A binder at this site has to cover small, nonpolar side chains while satisfying exposed backbone groups on a loop and accommodating acidic residues around a nearby helix. The target was a GAF domain-containing protein from Micrococcales, possibly a single domain of it, and the binder was a nanobody.

Target sequence: MTGPEVHEENVRVELSAAAERMLAGVCGAAIRSLGATLVTVSLWRPEQHDLVRIASNLPAVYRVGGISSGLGADWVRQCVIDQVSFIAEDEAAVTSDAFEHHDVLAALNLGAAINAVIARNGVFYGCLNVLGPAGSFTEAQLIEADALAARLIDTLAGL

Starting nanobody: QVQLQESGGGLVQPGGSLRLSCAASGSIFRIKIMGWYRQDPGKGRELVALITSGGSTKYAGSVKGRFTISRDNAKNTVYLEMSSLKPEDTAVYYCNAVISDVDGIVNEFWGQGTQVTVSS

Computed backbone of the complex, before any changes:
């Protein structure tokens, strides 16, 4: 008999067809233009102080409705509070969206990450999350990821 | 072109056992992850178990200790050994594979599903 049963939380976020198309379009563009292996979009829930995944290009493994909780304090200060996008060029600084799945990250060779902040007027709405092999992302990719994330501001703000 | 073919589903009494198999075929460069998902009508697919190319496994809490996932890399096949089956395990079971192509593009592929029914 193992310890207390761990339940994976599921959240449904109601998305219009227009929101679904915008999310799918931006995720597809990130795959093509950034060479990403995994692309997700996380919605910030301010009352719960967590992120819920609302888009994923690998939804069997990184499912829509999955919750990222227990976010690192440094990450929260940078991304949520200061609203500065995060980049990790190697394995040591993996994103909040990736923290919970060490073996999956290794299997997918995910050693680099960008969390591109989706925010406007001091309000943090969420992140576009882009993961790929170590060394895949530099400042050039961060600039492009921020441009893609900006396309999602209205979509996330309307949720 | 990648195809996943499930087999081994069927009707079994509570407490019984079944072994599901899923063979991947077609243009396969590297399989990163294989897994089993299940679905009740009108609901989304939920993870049952997955196994990575490195051999690490993850199980849903409801099946841990009763189900075992394993993989035969030479055959591109994943198995699910199900024991101590309960009526609540009744579902359509789907195989999923996460596969990279030679250009490094990663995609998910699904099988057609196999019915498992646990009923007295």
């Amino acid at each position: 008999m193992t310890g207390p049963e761990v339940h994976e939380e599921n959240v449904r976020v109601e998305l219009s067809a227009a929101a679904e198309r915008m999310l799918a379009g931006v995720c597809g563009a990130a795959i093509r233009s950034l060479g990403a292996t995994l692309v997700t979009v996380s919605l910030w829930r301010p009352e719960q102080h967590d992120l819920v995944r609302i888009a994923s290009n690998l939804p069997a493994v990184y499912r829509v409705g999955g919750i990222s909780s227990g976010l690192g304090a440094d990450w929260v200060r940078q991304c949520v509070i200061d609203q500065v996008s995060f980049i990790a060029e190697d394995e040591a600084a993996v994103t909040s969206d990736a923290f919970e799945h060490h073996d999956v990250l290794a299997a997918l060779n995910l050693g680099a990450a960008i969390n591109a902040v989706i925010a406007r007027n001091g309000v943090f709405y969420g992140c576009l999350n882009v993961l790929g092999p170590a060394g895949s992302f530099t400042e050039a990719q961060l600039i492009e990821a921020d441009a893609l994330a900006a396309r999602l501001i209205d979509t996330l703000a309307g949720l | 072109q990648v195809q996943l073919q499930e087999s081994g589903g069927g009707l079994v009494q509570p407490g019984g056992s079944l072994r599901l198999s899923c063979a991947a075929s077609g243009s396969i460069f590297r399989i990163k992850i294989m897994g089993w998902y299940r679905q009740d009508p009108g609901k989304g697919r939920e993870l049952v178990a997955l196994i990575t190319s490195g051999g690490s496994t993850k199980y849903a809490g409801s099946v841990k200790g009763r189900f075992t996932i394993s993989r035969d890399n030479a055959k591109n096949t994943v198995y699910l050994e199900m024991s101590s089956l309960k009526p609540e395990d009744t579902a359509v079971y789907y195989c999923n594979a996460v596969i990279s192509d030679v250009d490094g593009i990663v995609n998910e592929f699904w099988g057609q599903g196999t019915q498992v029914t646990v009923s007295s």

All structures, and the direction of every change in binding, were computational predictions that no measurement confirmed. Numbering is sequential along each chain and follows no antibody scheme. Each design made one substitution in the template, the best nanobody up to that point, and was compared with it.

## Design 1: Leu108

Leucine in place of Glu108, in CDR3, ranked far lower. The glutamate had lain against target Leu58, Pro59 and Ala60 and hydrogen-bonded to the backbone of Ala60 and Val61. Leucine cannot make those bonds, which may be why no reliable binding pose emerged.

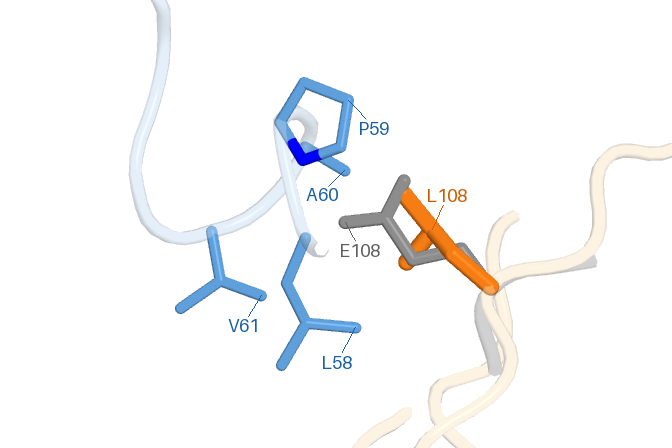
Leucine (orange) in place of Glu108 (gray), overlaid on the template's pose, with target Leu58 through Val61 in blue. Only one of the repeated predictions is pictured each time, with dashes for its possible hydrogen bonds; the discussion ignores those that don't recur across predictions.

## Design 2: Met108

Methionine in place of Glu108 was predicted to be strongly deleterious. The complex could not be modelled with confidence. Methionine has comparable reach and flexibility but no carboxylate, suggesting that the target loop needed more than filled space.

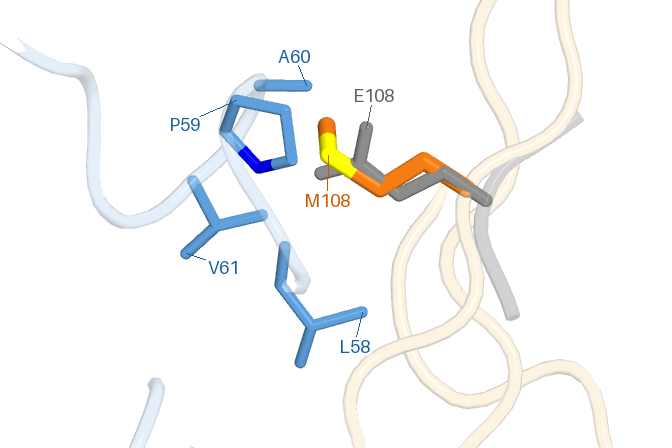
Methionine in place of Glu108, overlaid on the template's pose beside target Leu58 through Val61.

## Design 3: Tyr56

Tyrosine in place of Ser56, in CDR2, outperformed the starting nanobody in silico. Serine had touched only target Asp103, forming a hydrogen bond. Tyrosine gave up that bond but spread across target His101, Asp103 and Val104. The broader packing probably outweighed both this loss and that of binder Glu108's bond to target Val61. This design became the template.

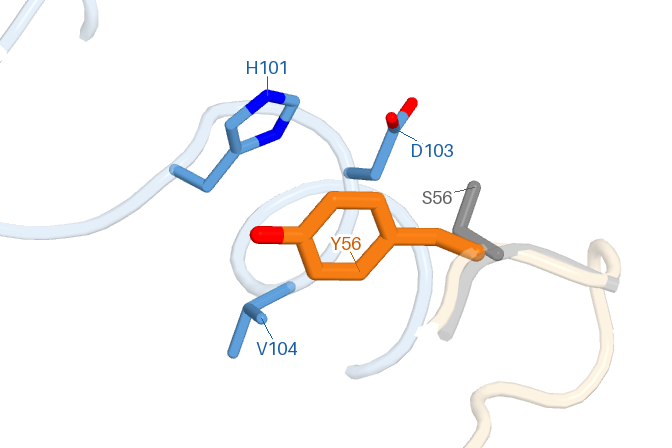
Tyrosine in place of Ser56, with target His101, Asp103 and Val104.

## Design 4: Gln56

With glutamine in place of Tyr56, the design ranked far lower. The nanobody adopted a different pose, in which glutamine made no lasting contact. A flexible amide was presumably a poor replacement for the ring's flat surface against target His101, Asp103 and Val104.

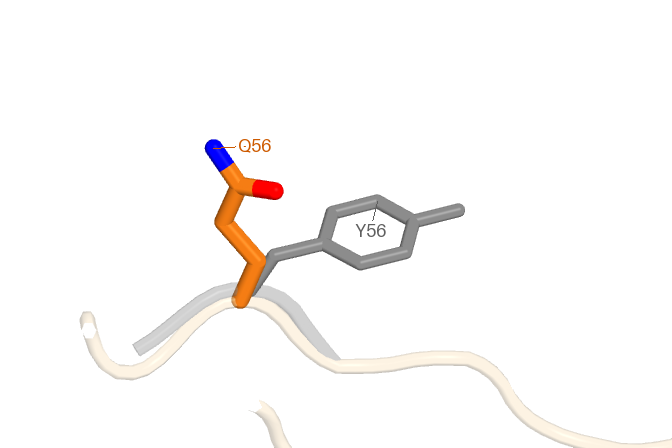
Glutamine in place of Tyr56, with the template overlaid on the new pose and no target residue near enough to draw.

## Design 5: Arg56

Arginine in place of Tyr56 was predicted to be very harmful. Although a positive side chain could in principle pair with target Asp103, no dependable pose was found. Charge apparently did not compensate for the lost aromatic packing.

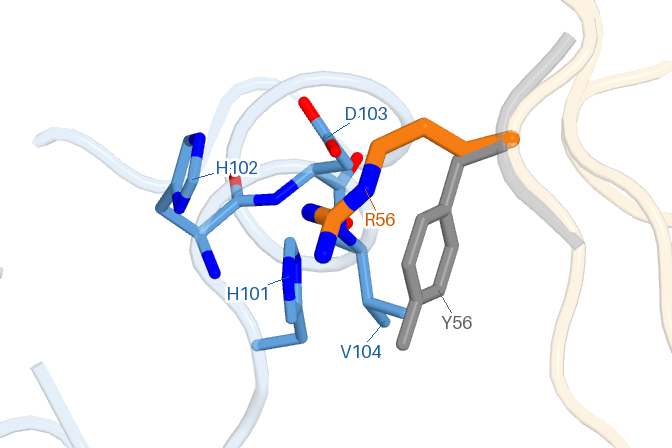
Arginine in place of Tyr56, overlaid on the template's pose beside target His101 through Val104.

## Design 6: Ala96

Alanine in place of Asn96, at the base of CDR3, was predicted to be neutral. Asparagine had rested against target Ala60, which alanine only grazed. The amide therefore seemed to contribute little, and the template stayed unchanged.

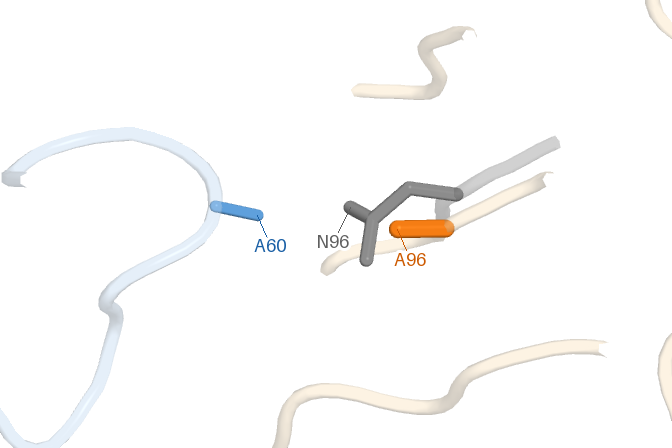
Alanine in place of Asn96, with target Ala60.

## Design 7: Ser52

Serine in place of Thr52, in CDR2, underperformed in silico. Threonine had contacted target Val104 and Ala107, whereas serine, one methyl group smaller, kept only Ala107. Binder Tyr56 also lost touch with target His101 and Val104. This thinner packing apparently cost more than was gained when binder Ile33 reached target Ala107 and Glu108 recovered its bond to target Val61.

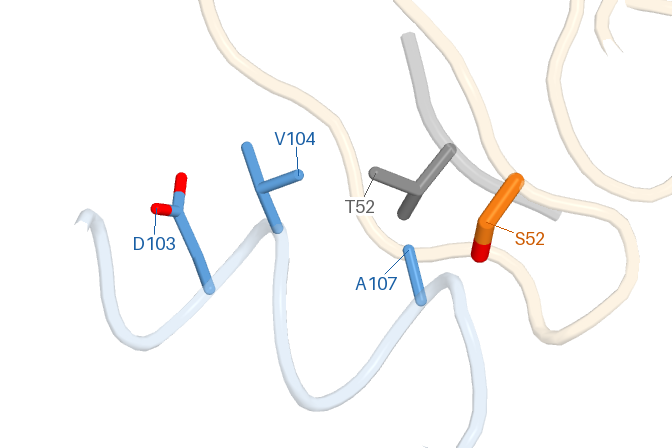
Serine in place of Thr52, with target Asp103, Val104 and Ala107.

## Design 8: His106

Histidine in place of Val106, in CDR3, ranked much lower. Valine had nestled against target Thr37 and Leu58. The variant docked differently, with histidine against target Trp75 and Phe86 and its backbone hydrogen-bonded to that of Gly72. The larger, more polar ring may not have fitted the original spot.

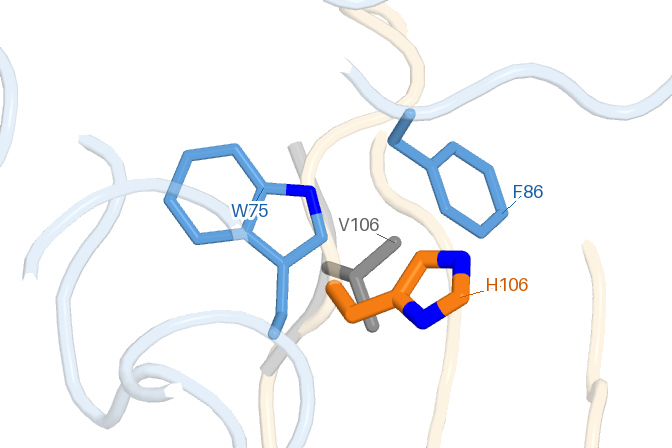
Histidine in place of Val106, with the template overlaid on the new pose beside target Trp75 and Phe86.

## Design 9: Ser106

Serine in place of Val106 was predicted to be highly deleterious. The nanobody's placement became uncertain, plausibly because a small polar side chain could not cover target Thr37 and Leu58 as valine's methyl groups had.

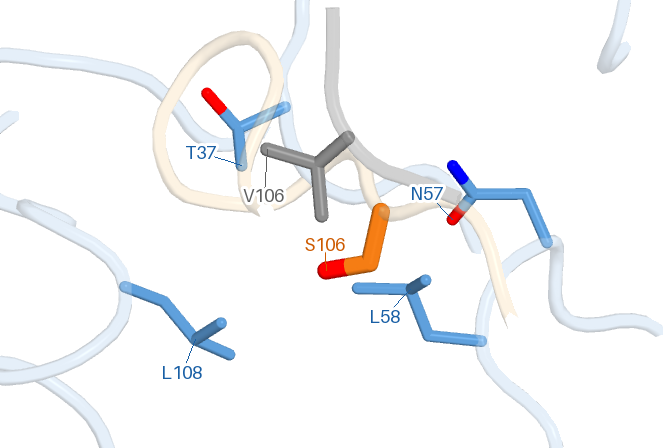
Serine in place of Val106, overlaid on the template's pose beside target Thr37, Asn57, Leu58 and Leu108.

## Design 10: Trp108

Tryptophan in place of Glu108 underperformed by a wide margin in silico. In this template, glutamate had lain along target Leu58 through Ala60, with a hydrogen bond to the Ala60 backbone. The bulky indole lacks the carboxylate's acceptor oxygens, a likely reason that no convincing complex formed.

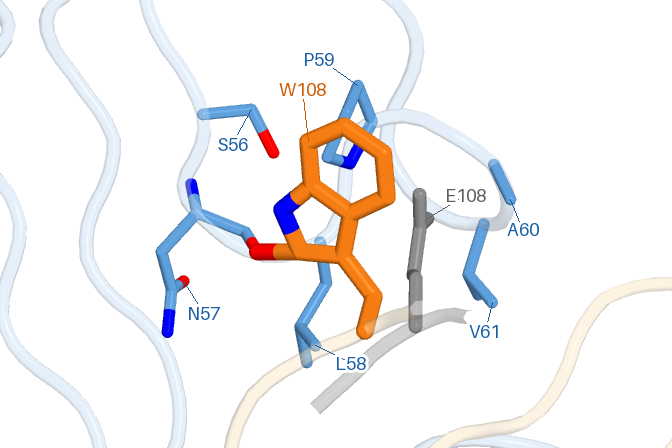
Tryptophan in place of Glu108, with target Ser56 through Val61.

## Design 11: His52

The design with histidine in place of Thr52 ranked far lower. It had no well-defined pose, perhaps because the ring crowded target Val104 and Ala107, where threonine had fitted. Together with the serine result, this suggested a narrow size preference.

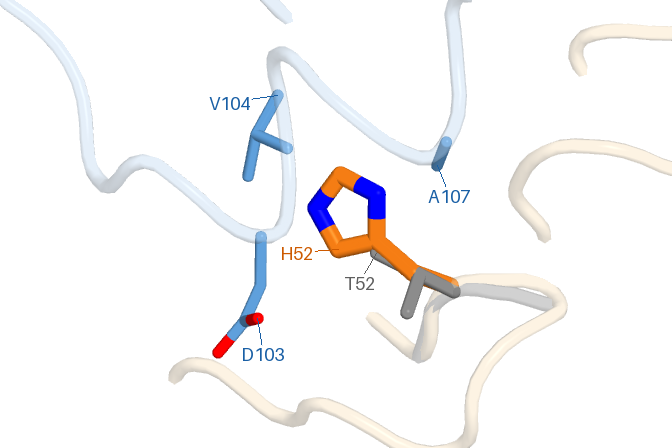
Histidine in place of Thr52, overlaid on the template's pose beside target Asp103, Val104 and Ala107.

## Design 12: Leu96

Leucine in place of Asn96 was predicted to be beneficial. Like asparagine, it sat against target Ala60, and binder Glu108 regained its hydrogen bond to the target's Val61 backbone. Leucine probably suited Ala60's methyl group by being nonpolar while reaching farther than alanine. The new template carried both Tyr56 and Leu96.

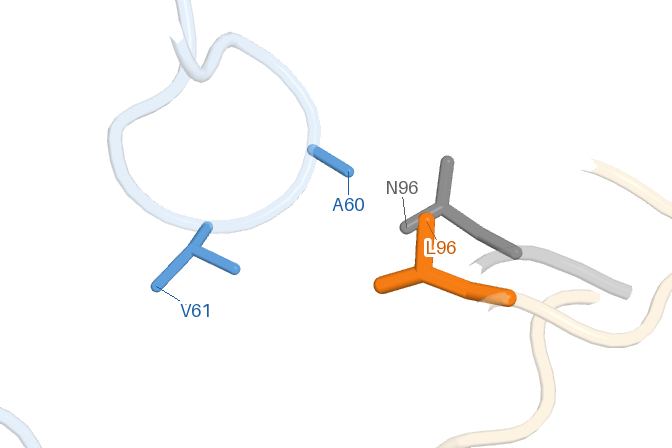
Leucine in place of Asn96, with target Ala60 and Val61.

## Design 13: Gly56

Glycine in place of Tyr56 was predicted to be harmless. The ring's packing vanished, leaving only a faint contact with target Asp103. However, binder Thr52 now reached Asp103 and binder Lys58 hydrogen-bonded to target His101, which may have compensated. With no clear gain, the template kept tyrosine.

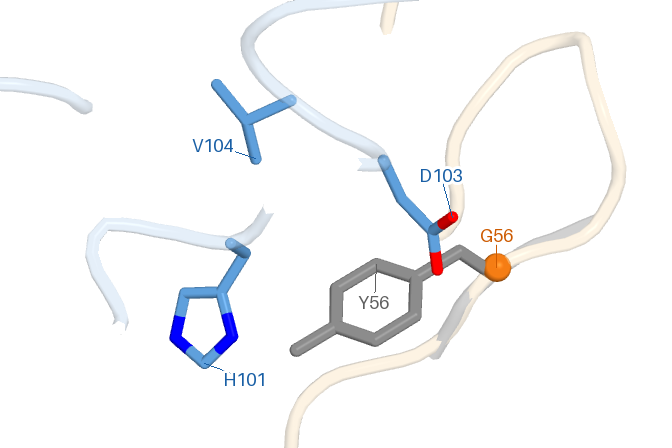
Glycine in place of Tyr56, with target His101, Asp103 and Val104.

## Design 14: Val108

Valine in place of Glu108 was predicted to be severely harmful. No trustworthy pose remained. Short and nonpolar, valine presumably could neither span target Leu58 through Ala60 nor replace the two hydrogen bonds to the loop's backbone.

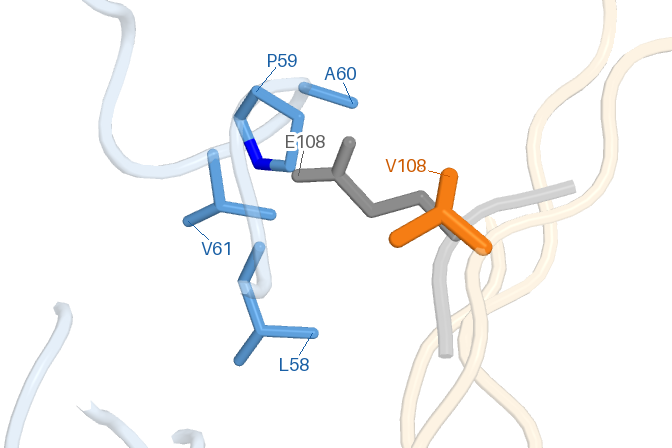
Valine in place of Glu108, with target Leu58 through Val61.

## Design 15: Ser107

Serine in place of Asn107, in CDR3, ranked about level with the template and was not carried forward. Both residues merely brushed target Leu58, so shortening the side chain probably removed little from the interface.

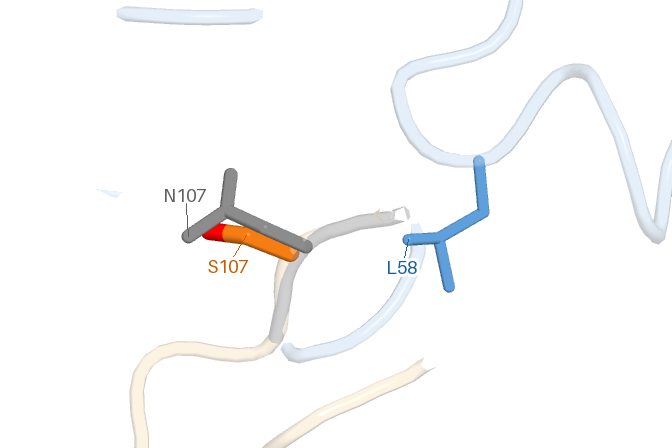
Serine in place of Asn107, with target Leu58.

## Design 16: Leu107

Leucine in place of Asn107 was predicted to be neutral. Contact with target Leu58 stayed marginal, suggesting that the added nonpolar surface found no partner. Asparagine was retained.

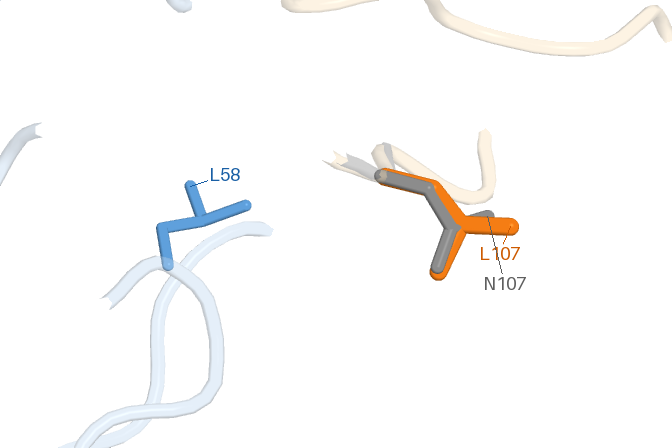
Leucine in place of Asn107, with target Leu58.

## Design 17: Ser56

Serine in place of Tyr56, a return to the starting residue, greatly underperformed in silico. Without the ring against target His101, Asp103 and Val104, the nanobody could not be placed reliably. The contacts do not explain so large a drop, since glycine was tolerated and serine had originally bonded to Asp103.

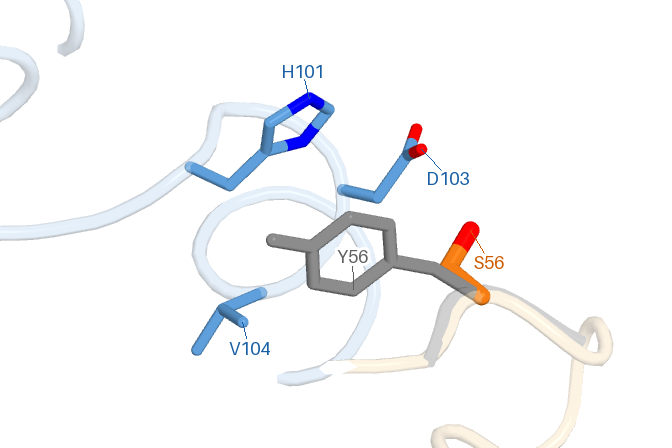
Serine in place of Tyr56, overlaid on the template's pose beside target His101, Asp103 and Val104.

## The resulting nanobody

Design 12 was the best overall, with tyrosine in place of Ser56 and leucine in place of Asn96. It ranked far higher than the starting nanobody, and its interface was predicted with confidence.

Final sequence: QVQLQESGGGLVQPGGSLRLSCAASGSIFRIKIMGWYRQDPGKGRELVALITSGGYTKYAGSVKGRFTISRDNAKNTVYLEMSSLKPEDTAVYYCLAVISDVDGIVNEFWGQGTQVTVSS

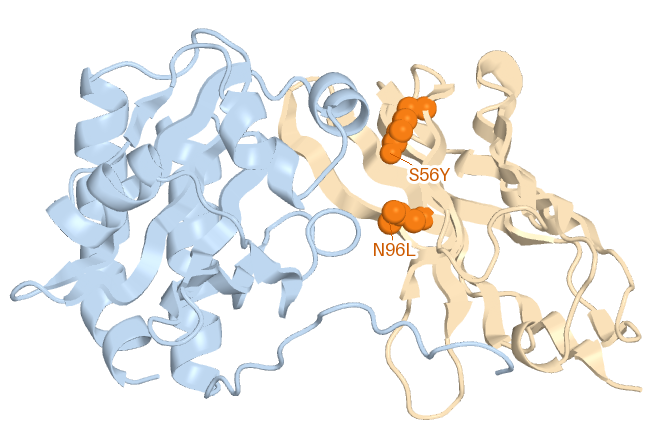
The final complex, with the target pale blue, the nanobody pale orange, and its Tyr56 and Leu96 side chains as orange spheres.

## What the predictions favored

Along the target's Leu58 to Val61 loop, the predictions favored a backbone hydrogen-bond partner surrounded by nonpolar packing. On the binder, that meant glutamate at 108, a compact valine at 106 and leucine at 96. Binder Tyr37 and Trp110 also met target Ala60, Tyr37 with a hydrogen bond to its backbone, but neither was varied.

Around the target's Asp103 to Leu108 helix, the favored binder residues were a small, branched threonine at 52 and an aromatic tyrosine at 56, although glycine there ranked about equally. Binder Lys32 and Ile33 covered target Leu108, and binder Lys58 formed a salt bridge with target Glu100; their contributions went untested.

Binder position 107 tolerated both polar and nonpolar side chains. The predictions argued against hydrophobic replacements at 108, histidine or serine at 52 or 106, and glutamine, arginine or serine at 56.